# Editing an antibody against a Fibrobacter cupin protein

The target is the cupin 2 conserved barrel domain-containing protein from Fibrobacter sp.

Target sequence: MVVQPHREFQMIGGTKRTQVAVMVIFPGEFCSSEDIEDLRSDQWFYIISGSGMAKVEHSDIKISKGSMLLVEAGERYQIISTVEQLSILNFFVPQ

Starting antibody Fv, numbered sequentially along each chain: VH: EVQLVQSGPELKKPGASVKVSCKASGYTFTKYIMNWVRQAPGQGLEWMGWILTGTGDATYADDFKGRFVFSLDTSVSTAYLQISSLKAEDTAVYYCERLSEYGNWGQGTLVTVSS VL: DIQVTQSPSSLSASVGDRVTITCITSTDIGNDLNWYQQKPGKVPKLLISGASKLQPGVPSRFSGSGSGTDFTLTISSLQPEDVATYYCLQHYNFIFTFGQGTKVEIK

Backbone model:
Amino acid sequence: MVVQPHREFQMIGGTKRTQVAVMVIFPGEFCSSEDIEDLRSDQWFYIISGSGMAKVEHSDIKISKGSMLLVEAGERYQIISTVEQLSILNFFVPQ
Amino acid sequence: EVQLVQSGPELKKPGASVKVSCKASGYTFTKYIMNWVRQAPGQGLEWMGWILTGTGDATYADDFKGRFVFSLDTSVSTAYLQISSLKAEDTAVYYCERLSEYGNWGQGTLVTVSS
Amino acid sequence: DIQVTQSPSSLSASVGDRVTITCITSTDIGNDLNWYQQKPGKVPKLLISGASKLQPGVPSRFSGSGSGTDFTLTISSLQPEDVATYYCLQHYNFIFTFGQGTKVEIK
């Protein structure tokens, strides 16, 4: 089995009440709520490194290192990397 | 390898419409932003806007809101630029560009609008 | 929209000269600025991303510097094949902006 250094989503820990994962979005890529299993709970995204943009429902948001993004349950979102890889810590309640 | 192959040159009269195609290969089409860039003869580059190829959500620069429409056919990995009510000032080379760390450009499509 | 002012609009220099092109943005954009080269009759080519990251295959005489609002592209020793128009692009937000371009010629 070969470990992929550019994997997009990796669970790193949690409990039945809280999960934490790392997401990586490579330059020029974006991810969408349609590409990820829709969770019936709020999600926090903390930008570990990189810069990019997020679209959350009706809001366009610049994101960069240190940014904190809340996506409420059921909201549609897209997280977009332009030229710099985004590394993101994702917190959510497992279903 | 990433390739963006655009449709051939167009000669149009004022008032007509044109649709420029940009066929992508060598990557997952629906995971990357597609930019559109205009260059009028002897002029600089103008960013027209971008489209998220996975959703069809488009953003247009102010000067390109209205007569310019980005669209997609994801079944053939192709992005389109449609220009309606063509004017002489629309004469330009139109580029598609996959926004990435490396920047992948189509070869450009010359659209000429003259009476 | 973020305004980008690129200068000079054109320049002539001798082979071997150091050439400097600047872009100034109306607001702090961090390092979200690219530099492109367009040789006559060719499609644009990305030279530098993220203000200073030189692209593979680009000669080391090209360098980019700056952050925030002031950015510089430097050609340390101009060569005949560097005759081109150079553009910066700010990509900080959802609306991108090219600089006006700098035409570089050999005397």
């Amino acid at each position: 089995m070969v470990v992929q250094p550019h994997r997009e989503f990796q669970m790193i820990g949690g409990t039945k009440r809280t999960q934490v994962a790392v997401m990586v979005i490579f330059p020029g890529e974006f991810c969408s709520s349609e590409d990820i299993e829709d969770l019936r709970s709020d999600q926090w995204f903390y930008i570990i490194s990189g810069s990019g943009m997020a679209k959350v429902e009706h809001s366009d948001i610049k994101i960069s290192k240190g940014s904190m993004l809340l996506v409420e349950a059921g909201e549609r979102y897209q997280i977009i990397s332009t030229v710099e890889q985004l590394s993101i810590l994702n917190f959510f309640v497992p279903q | 390898e990433v390739q963006l192959v655009q449709s051939g040159p167009e000669l149009k009269k004022p008032g007509a419409s044109v649709k420029v195609s940009c066929k992508a290969s060598g990557y997952t089409f629906t995971k990357y932003i597609m930019n559109w860039v205009r260059q009028a003869p002897g002029q600089g580059l103008e960013w027209m806007g971008w489209i998220l190829t996975g959703t069809g959500d488009a953003t247009y620069a102010d000067d390109f809101k209205g007569r310019f429409v980005f669209s997609l056919d994801t079944s053939v990995s192709t992005a389109y630029l449609q220009i309606s009510s063509l004017k002489a000032e629309d004469t330009a080379v139109y580029y598609c560009e996959r926004l990435s760390e490396y920047g992948n450009w189509g070869q450009g499509t010359l659209v000429t609008v003259s009476s | 929209d973020i305004q980008v002012t690129q200068s000079p609009s054109s320049l002539s220099a001798s082979v071997g000269d150091r050439v400097t092109i600047t872009c100034i943005t109306s607001t702090d954009i961090g390092n979200d600025l690219n530099w492109y080269q367009q040789k006559p009759g060719k499609v644009p080519k990305l030279l530098i991303s993220g203000a200073s990251k030189l692209q593979p295959g680009v000669p080391s005489r090209f360098s980019g510097s700056g952050s925030g609002t002031d950015f510089t592209l430097t050609i340390s020793s101009l060569q005949p094949e560097d005759v081109a128009t150079y553009y910066c692009l700010q990509h900080y937000n959802f609306i991108f902006t090219f600089g006006q371009g700098t035409k570089v010629e050999i005397k």

All structures and binding outcomes here come from computer prediction, and none from an experiment.

## Variant 1

Q: What does heavy I33F/L52N with light N31Y/F94K do? On the target, heavy Ile33 holds Gly28 and Ile80, heavy Leu52 covers Phe30, Gln78 and Ile80, light Asn31 grazes Glu84, and light Phe94 spans Met53, Lys55, Asp60 and Ile61.

A: Computed binding goes down sharply, and no reliable pose emerges. Making two hydrophobic contact residues polar is a plausible cause.

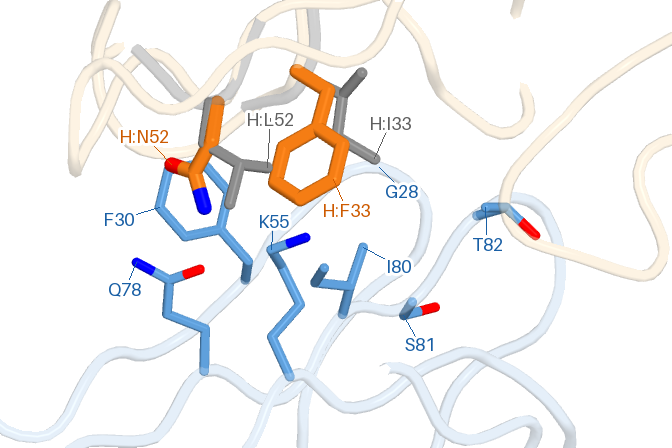
Heavy I33F/L52N laid onto the earlier pose near target Gly28, Phe30 and Ile80, with old side chains gray, new ones orange and target residues blue. Dashes in these pictures mark polar contacts in a single prediction; the text counts only contacts that most of the models share.

## Variant 2

Q: Heavy Leu99 rests on target Thr82, and heavy Glu101 on target Pro27. What about heavy L99I/E101Y?

A: Predicted binding holds level, so the starting design stays. Ile99 adds target Gly28, while Tyr101 only skims Pro27, perhaps an even trade.

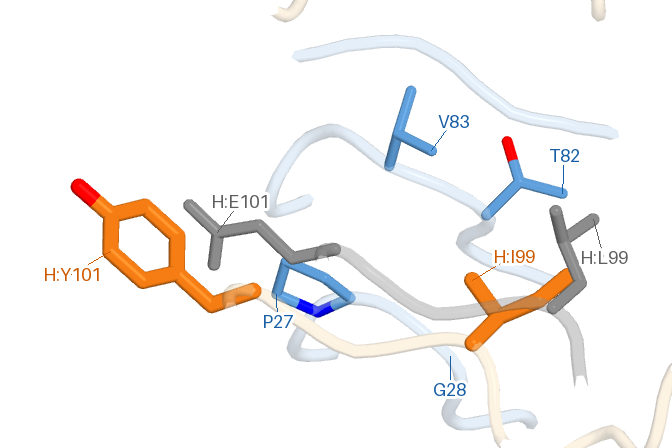
Heavy L99I/E101Y beside target Pro27, Gly28 and Thr82.

## Variant 3

Q: Heavy Leu52 covers target Phe30, Gln78 and Ile80, and light Phe96 meets target Met53. How does heavy L52G with light F96W fare?

A: It badly underperforms in silico, with no dependable pose. Glycine probably leaves a hydrophobic gap, though the bulkier tryptophan may also crowd the interface.

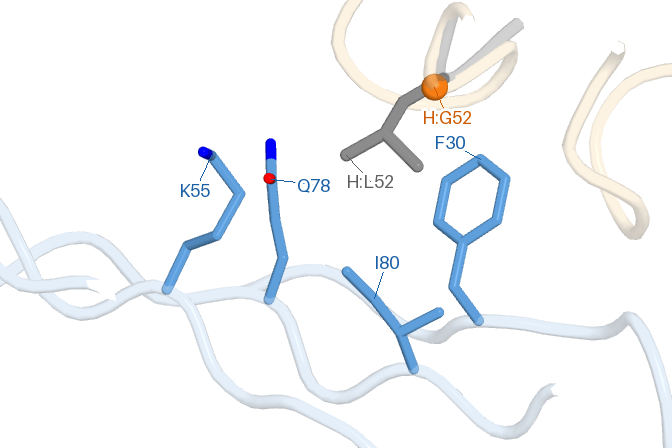
Heavy L52G laid onto the earlier pose near target Phe30, Gln78 and Ile80.

## Variant 4

Q: Heavy Tyr32 lies against target Gly28 and hydrogen-bonds to Glu29, while heavy Ser100 brushes target Pro27, Gly28, Thr82 and Val83. What follows from heavy Y32T/S100G?

A: The variant is predicted to bind better and becomes the best design so far. Both new residues make only faint contact, but heavy Tyr102 now leans on target Pro27 and hydrogen-bonds to its backbone. Glycine may let that loop settle differently.

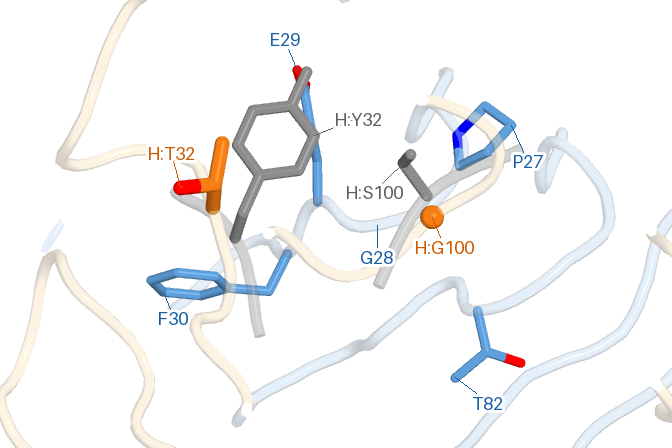
Heavy Y32T/S100G beside target Pro27, Gly28 and Glu29.

## Variant 5

Q: Light Asp32 forms a salt bridge with target Lys62, and light Phe96 now sits on target Thr82. What does light D32K/F96I bring?

A: Computed binding goes far down. Lys32 pairs with target Glu84 instead, Ile96 makes no lasting contact, and heavy Tyr102 leaves target Pro27. The new salt bridge apparently cannot cover these losses.

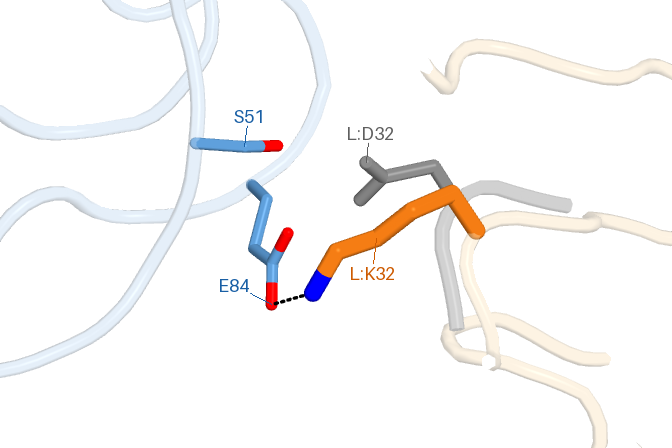
Light D32K near target Ser51 and Glu84, with the old binder laid onto the new pose.

## Variant 6

Q: Heavy Tyr102 holds target Pro27, and light Phe94 reaches target Met53, Lys55, Asp60 and Ile80. How does heavy Y102E with light F94L compare?

A: It is a poorer predicted binder. Glu102 loses its hold, and Leu94 keeps only Met53 and Asp60. Both aromatic rings probably supply surface that the replacements lack.

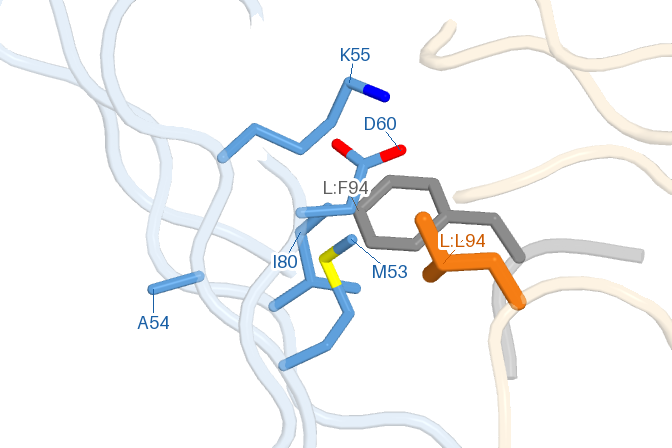
Light F94L among target Met53, Lys55, Asp60 and Ile80.

## Variant 7

Q: What about heavy D57H/L99N/G100N with light N93D? Heavy Asp57 hydrogen-bonds to target Gln78, heavy Leu99 meets target Gly28 and Thr82, heavy Gly100 grazes the same area, and light Asn93 skims target Met53.

A: The variant is predicted to bind much worse and cannot be placed with confidence. Burying polar asparagines may be costly, but four edits blur the cause.

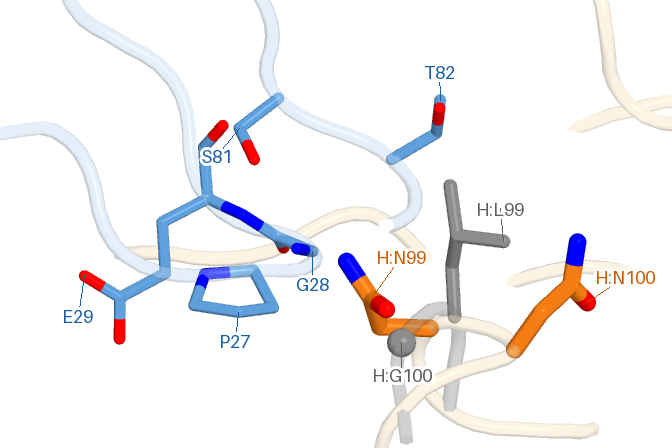
Heavy L99N/G100N laid onto the earlier pose near target Pro27, Gly28 and Thr82.

## Variant 8

Q: Heavy Thr32 brushes target Gly28 to Phe30, heavy Ile33 meets target Gly28, light Asp32 pairs with target Lys62, and light His91 touches target Val83. What does heavy T32F/I33V with light D32E/H91Y do?

A: It outperforms in silico and is carried forward. Phe32 covers Gly28 and Glu29, and Val33 touches Phe30 while bonding backbone to backbone with Gly28. Glu32 keeps the salt bridge and hydrogen-bonds to target Ser51, and Tyr91 adds target Thr82. These gains seem to outweigh heavy Tyr102 leaving target Pro27.

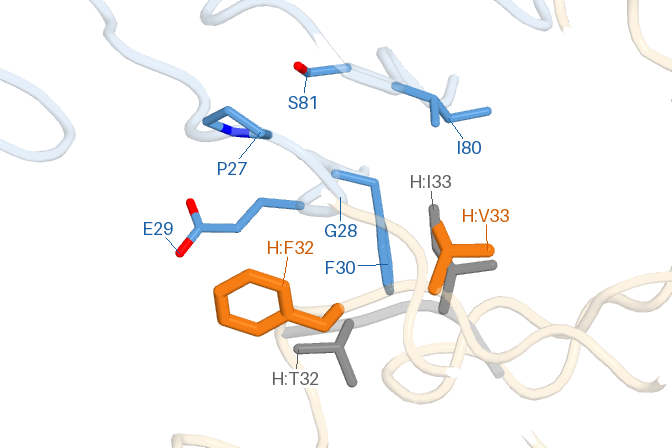
Heavy T32F/I33V beside target Gly28, Glu29 and Phe30.

## Variant 9

Q: Heavy Gly54 lightly contacts target Phe30 and Glu34, as light Asn93 does target Met53. Does heavy G54T with light N93S matter?

A: Computed binding is about unchanged, and the edits are dropped. Thr54 settles against Phe30 and Ser93 stays marginal, so the extra contact seems to add little.

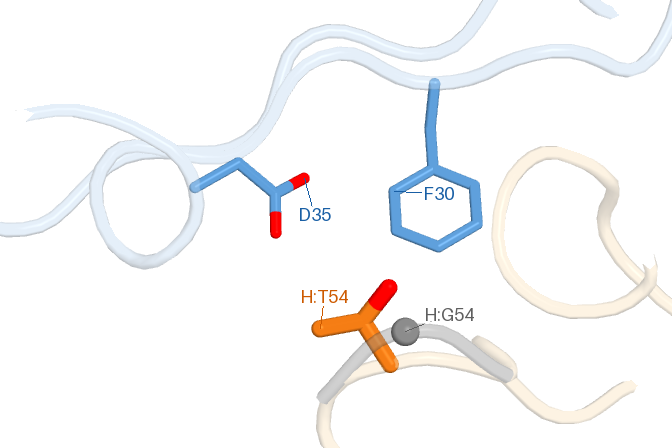
Heavy G54T near target Phe30 and Asp35.

## Variant 10

Q: What comes of heavy F32Y/G100S with light Q55L/F94L? Heavy Phe32 covers target Gly28 and Glu29, and heavy Gly100 grazes the target around Pro27 and Val83. Light Gln55 has no stable contact, while light Phe94 spans target Met53 to Lys55, Asp60 and Ile61.

A: Computed binding goes down. Tyr32, Ser100 and Leu55 change little locally, but Leu94 keeps only Met53 of its old partners and shifts toward target Ile80 and Thr82. As in variant 6, leucine may be too small for this patch.

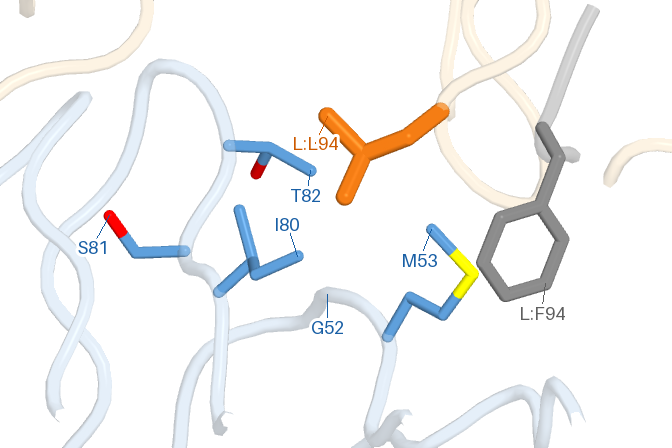
Light F94L near target Met53, Ile80 and Thr82, with the old binder laid onto the new pose.

## Variant 11

Q: Heavy Val33 holds target Gly28 and Phe30, and light Glu32 binds target Ser51 and Lys62. How does heavy V33A with light E32L do?

A: It is a far poorer predicted binder, without a trustworthy pose. Leucine cannot form the salt bridge and alanine offers less surface, so either could be responsible.

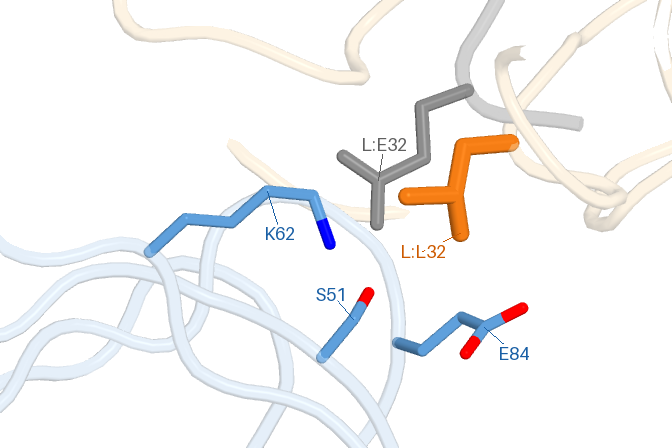
Light E32L near target Ser51, Lys62 and Glu84.

## Variant 12

Q: Heavy Trp50 lies on target Met53 and Ile80, and heavy Thr59 skims target Lys55. What happens with heavy W50I/T59Y?

A: The prediction hardly moves, and the best design so far stands. Ile50 loses touch with the target, while Tyr59 hydrogen-bonds to Lys55 and heavy Gly100 and Glu101 gain backbone bonds. The changes may cancel.

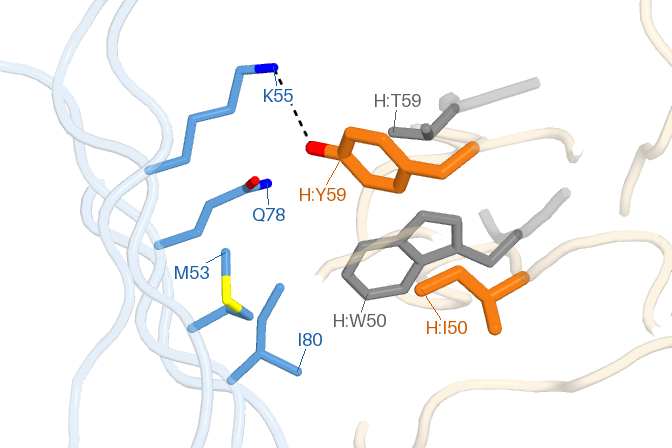
Heavy W50I/T59Y near target Met53, Lys55 and Ile80.

## Variant 13

Q: Heavy Lys31 has a salt bridge to target Glu8, contact with Glu29 and a backbone bond to Phe30. Heavy Glu101 rests on target Pro27. What does heavy K31S/E101I change?

A: Computed binding goes up, making this the best design so far. Ser31 keeps only the backbone bond, so the salt bridge looks dispensable. Ile101 stays on Pro27, and heavy Tyr102 returns there. Proline's nonpolar ring may suit isoleucine better than glutamate.

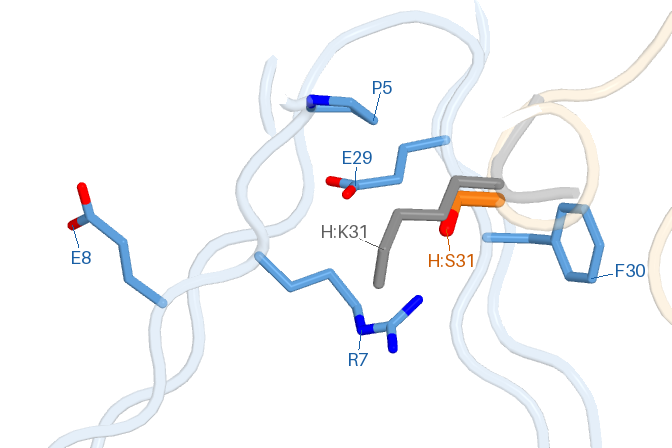
Heavy K31S near target Glu8, Glu29 and Phe30.

## Variant 14

Q: Heavy Tyr102 grips target Pro27, and light Tyr91 touches target Val83. Where does heavy Y102D with light Y91H land?

A: It underperforms in silico. His91 still meets Val83, but Asp102 loses Pro27, as glutamate did in variant 6. That loss is a likely contributor.

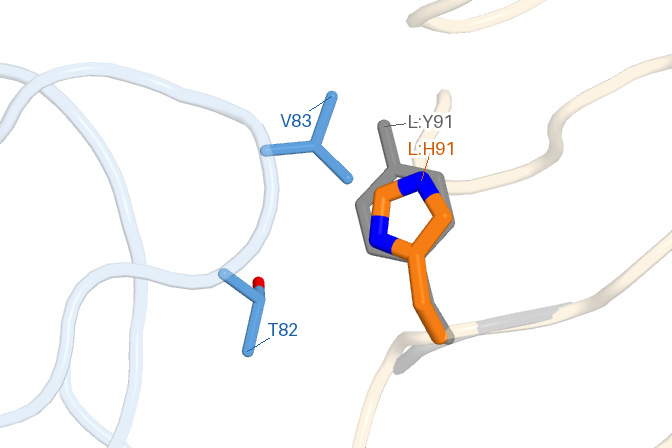
Light Y91H beside target Thr82 and Val83.

## Variant 15

Q: What about heavy Y27P/S31V/L52I with light G50R? Heavy Tyr27 makes no lasting contact, heavy Ser31 bonds to the backbone of target Phe30, heavy Leu52 covers target Phe30, Gln78 and Ile80, and light Gly50 grazes target Val83.

A: The variant is predicted to bind worse. Arg50 gains a salt bridge to target Glu84, but Val31 loses the backbone bond, Ile52 loses Gln78, and heavy Phe32 comes off target Gly28 and Glu29. Pro27 of the heavy chain may distort its loop.

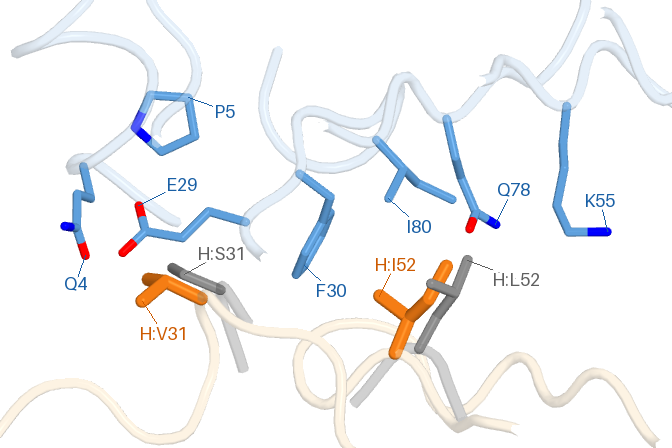
Heavy S31V/L52I near target Glu29, Phe30, Gln78 and Ile80.

## Variant 16

Q: Heavy Thr30 brushes target Phe30, heavy Leu99 meets target Gly28 and Thr82, light Tyr92 lies along target Lys62, and light Asn93 skims target Met53. How does heavy T30P/L99G with light Y92R/N93V fare?

A: Computed binding goes down. Pro30 stays peripheral, Val93 loses contact, Gly99 gives up Thr82, and Arg92 keeps only a backbone bond to Lys62. Lost packing at 99 and 92 is the likely cost.

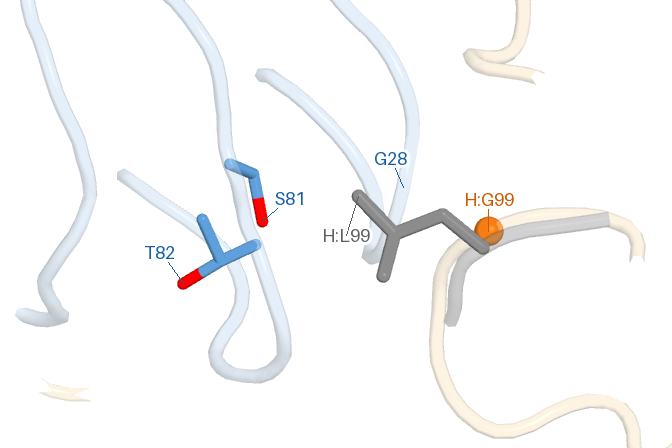
Heavy L99G near target Gly28 and Thr82.

## Variant 17

Q: Heavy Phe32 now covers target Pro5, Gly28 and Glu29, and light Tyr91 touches target Val83. What does heavy F32Y with light Y91H do?

A: It is predicted to bind far worse. Tyr32 hydrogen-bonds to the Pro5 backbone and His91 keeps Val83, while heavy Trp50 and light Phe96 leave target Thr82. These modest shifts do not explain so large a drop.

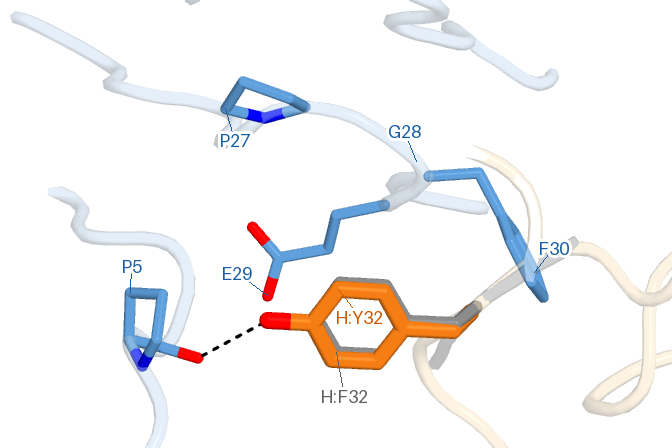
Heavy F32Y near target Pro5, Gly28 and Glu29.

## Variant 18

Q: Heavy Leu99 sits against target Gly28 and Thr82, and light Tyr91 against target Val83. What follows from heavy L99Y with light Y91L?

A: This is a poorer predicted binder, although Tyr99 hydrogen-bonds to the Thr82 backbone and Leu91 touches both Thr82 and Val83. Heavy Val33 and Trp50 lose contacts, perhaps displaced by the larger ring at 99.

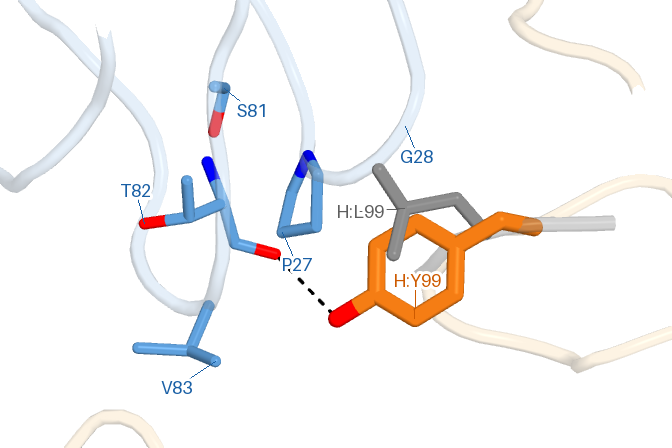
Heavy L99Y near target Gly28, Thr82 and Val83.

## What the target wants

Variant 13 is the best overall and is predicted to bind far better than the starting design. It carries heavy K31S/Y32F/I33V/S100G/E101I and light D32E/H91Y.

Final sequence: VH: EVQLVQSGPELKKPGASVKVSCKASGYTFTSFVMNWVRQAPGQGLEWMGWILTGTGDATYADDFKGRFVFSLDTSVSTAYLQISSLKAEDTAVYYCERLGIYGNWGQGTLVTVSS VL: DIQVTQSPSSLSASVGDRVTITCITSTDIGNELNWYQQKPGKVPKLLISGASKLQPGVPSRFSGSGSGTDFTLTISSLQPEDVATYYCLQYYNFIFTFGQGTKVEIK

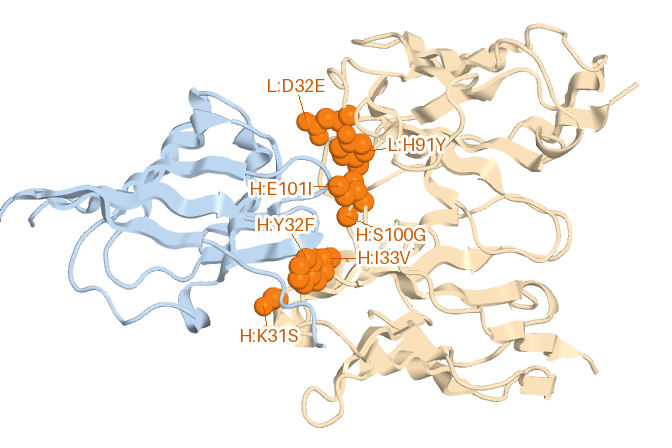
The final complex, with the target pale blue, the binder pale orange and side chains that differ from the start as orange spheres.

Every variant combines edits, so preferences at single positions are inferences. Along target Pro27 to Phe30, the predictions favor backbone hydrogen bonds from heavy Ser31 and Val33, phenylalanine at heavy 32, and isoleucine and tyrosine at heavy 101 and 102. Around target Ile80, Thr82 and Val83, they favor leucine at heavy 52, leucine or isoleucine at heavy 99, and aromatic rings at light 91 and 96.

Target Lys62 appears to want an acid at light 32 and tyrosine at light 92, while the patch around target Met53 suits phenylalanine at light 94.

The predictions disfavor glycine or asparagine at heavy 52 and 99, acids at heavy 102, and removing the negative charge at light 32. Neither new salt bridge to target Glu84 makes up for the contacts lost alongside it.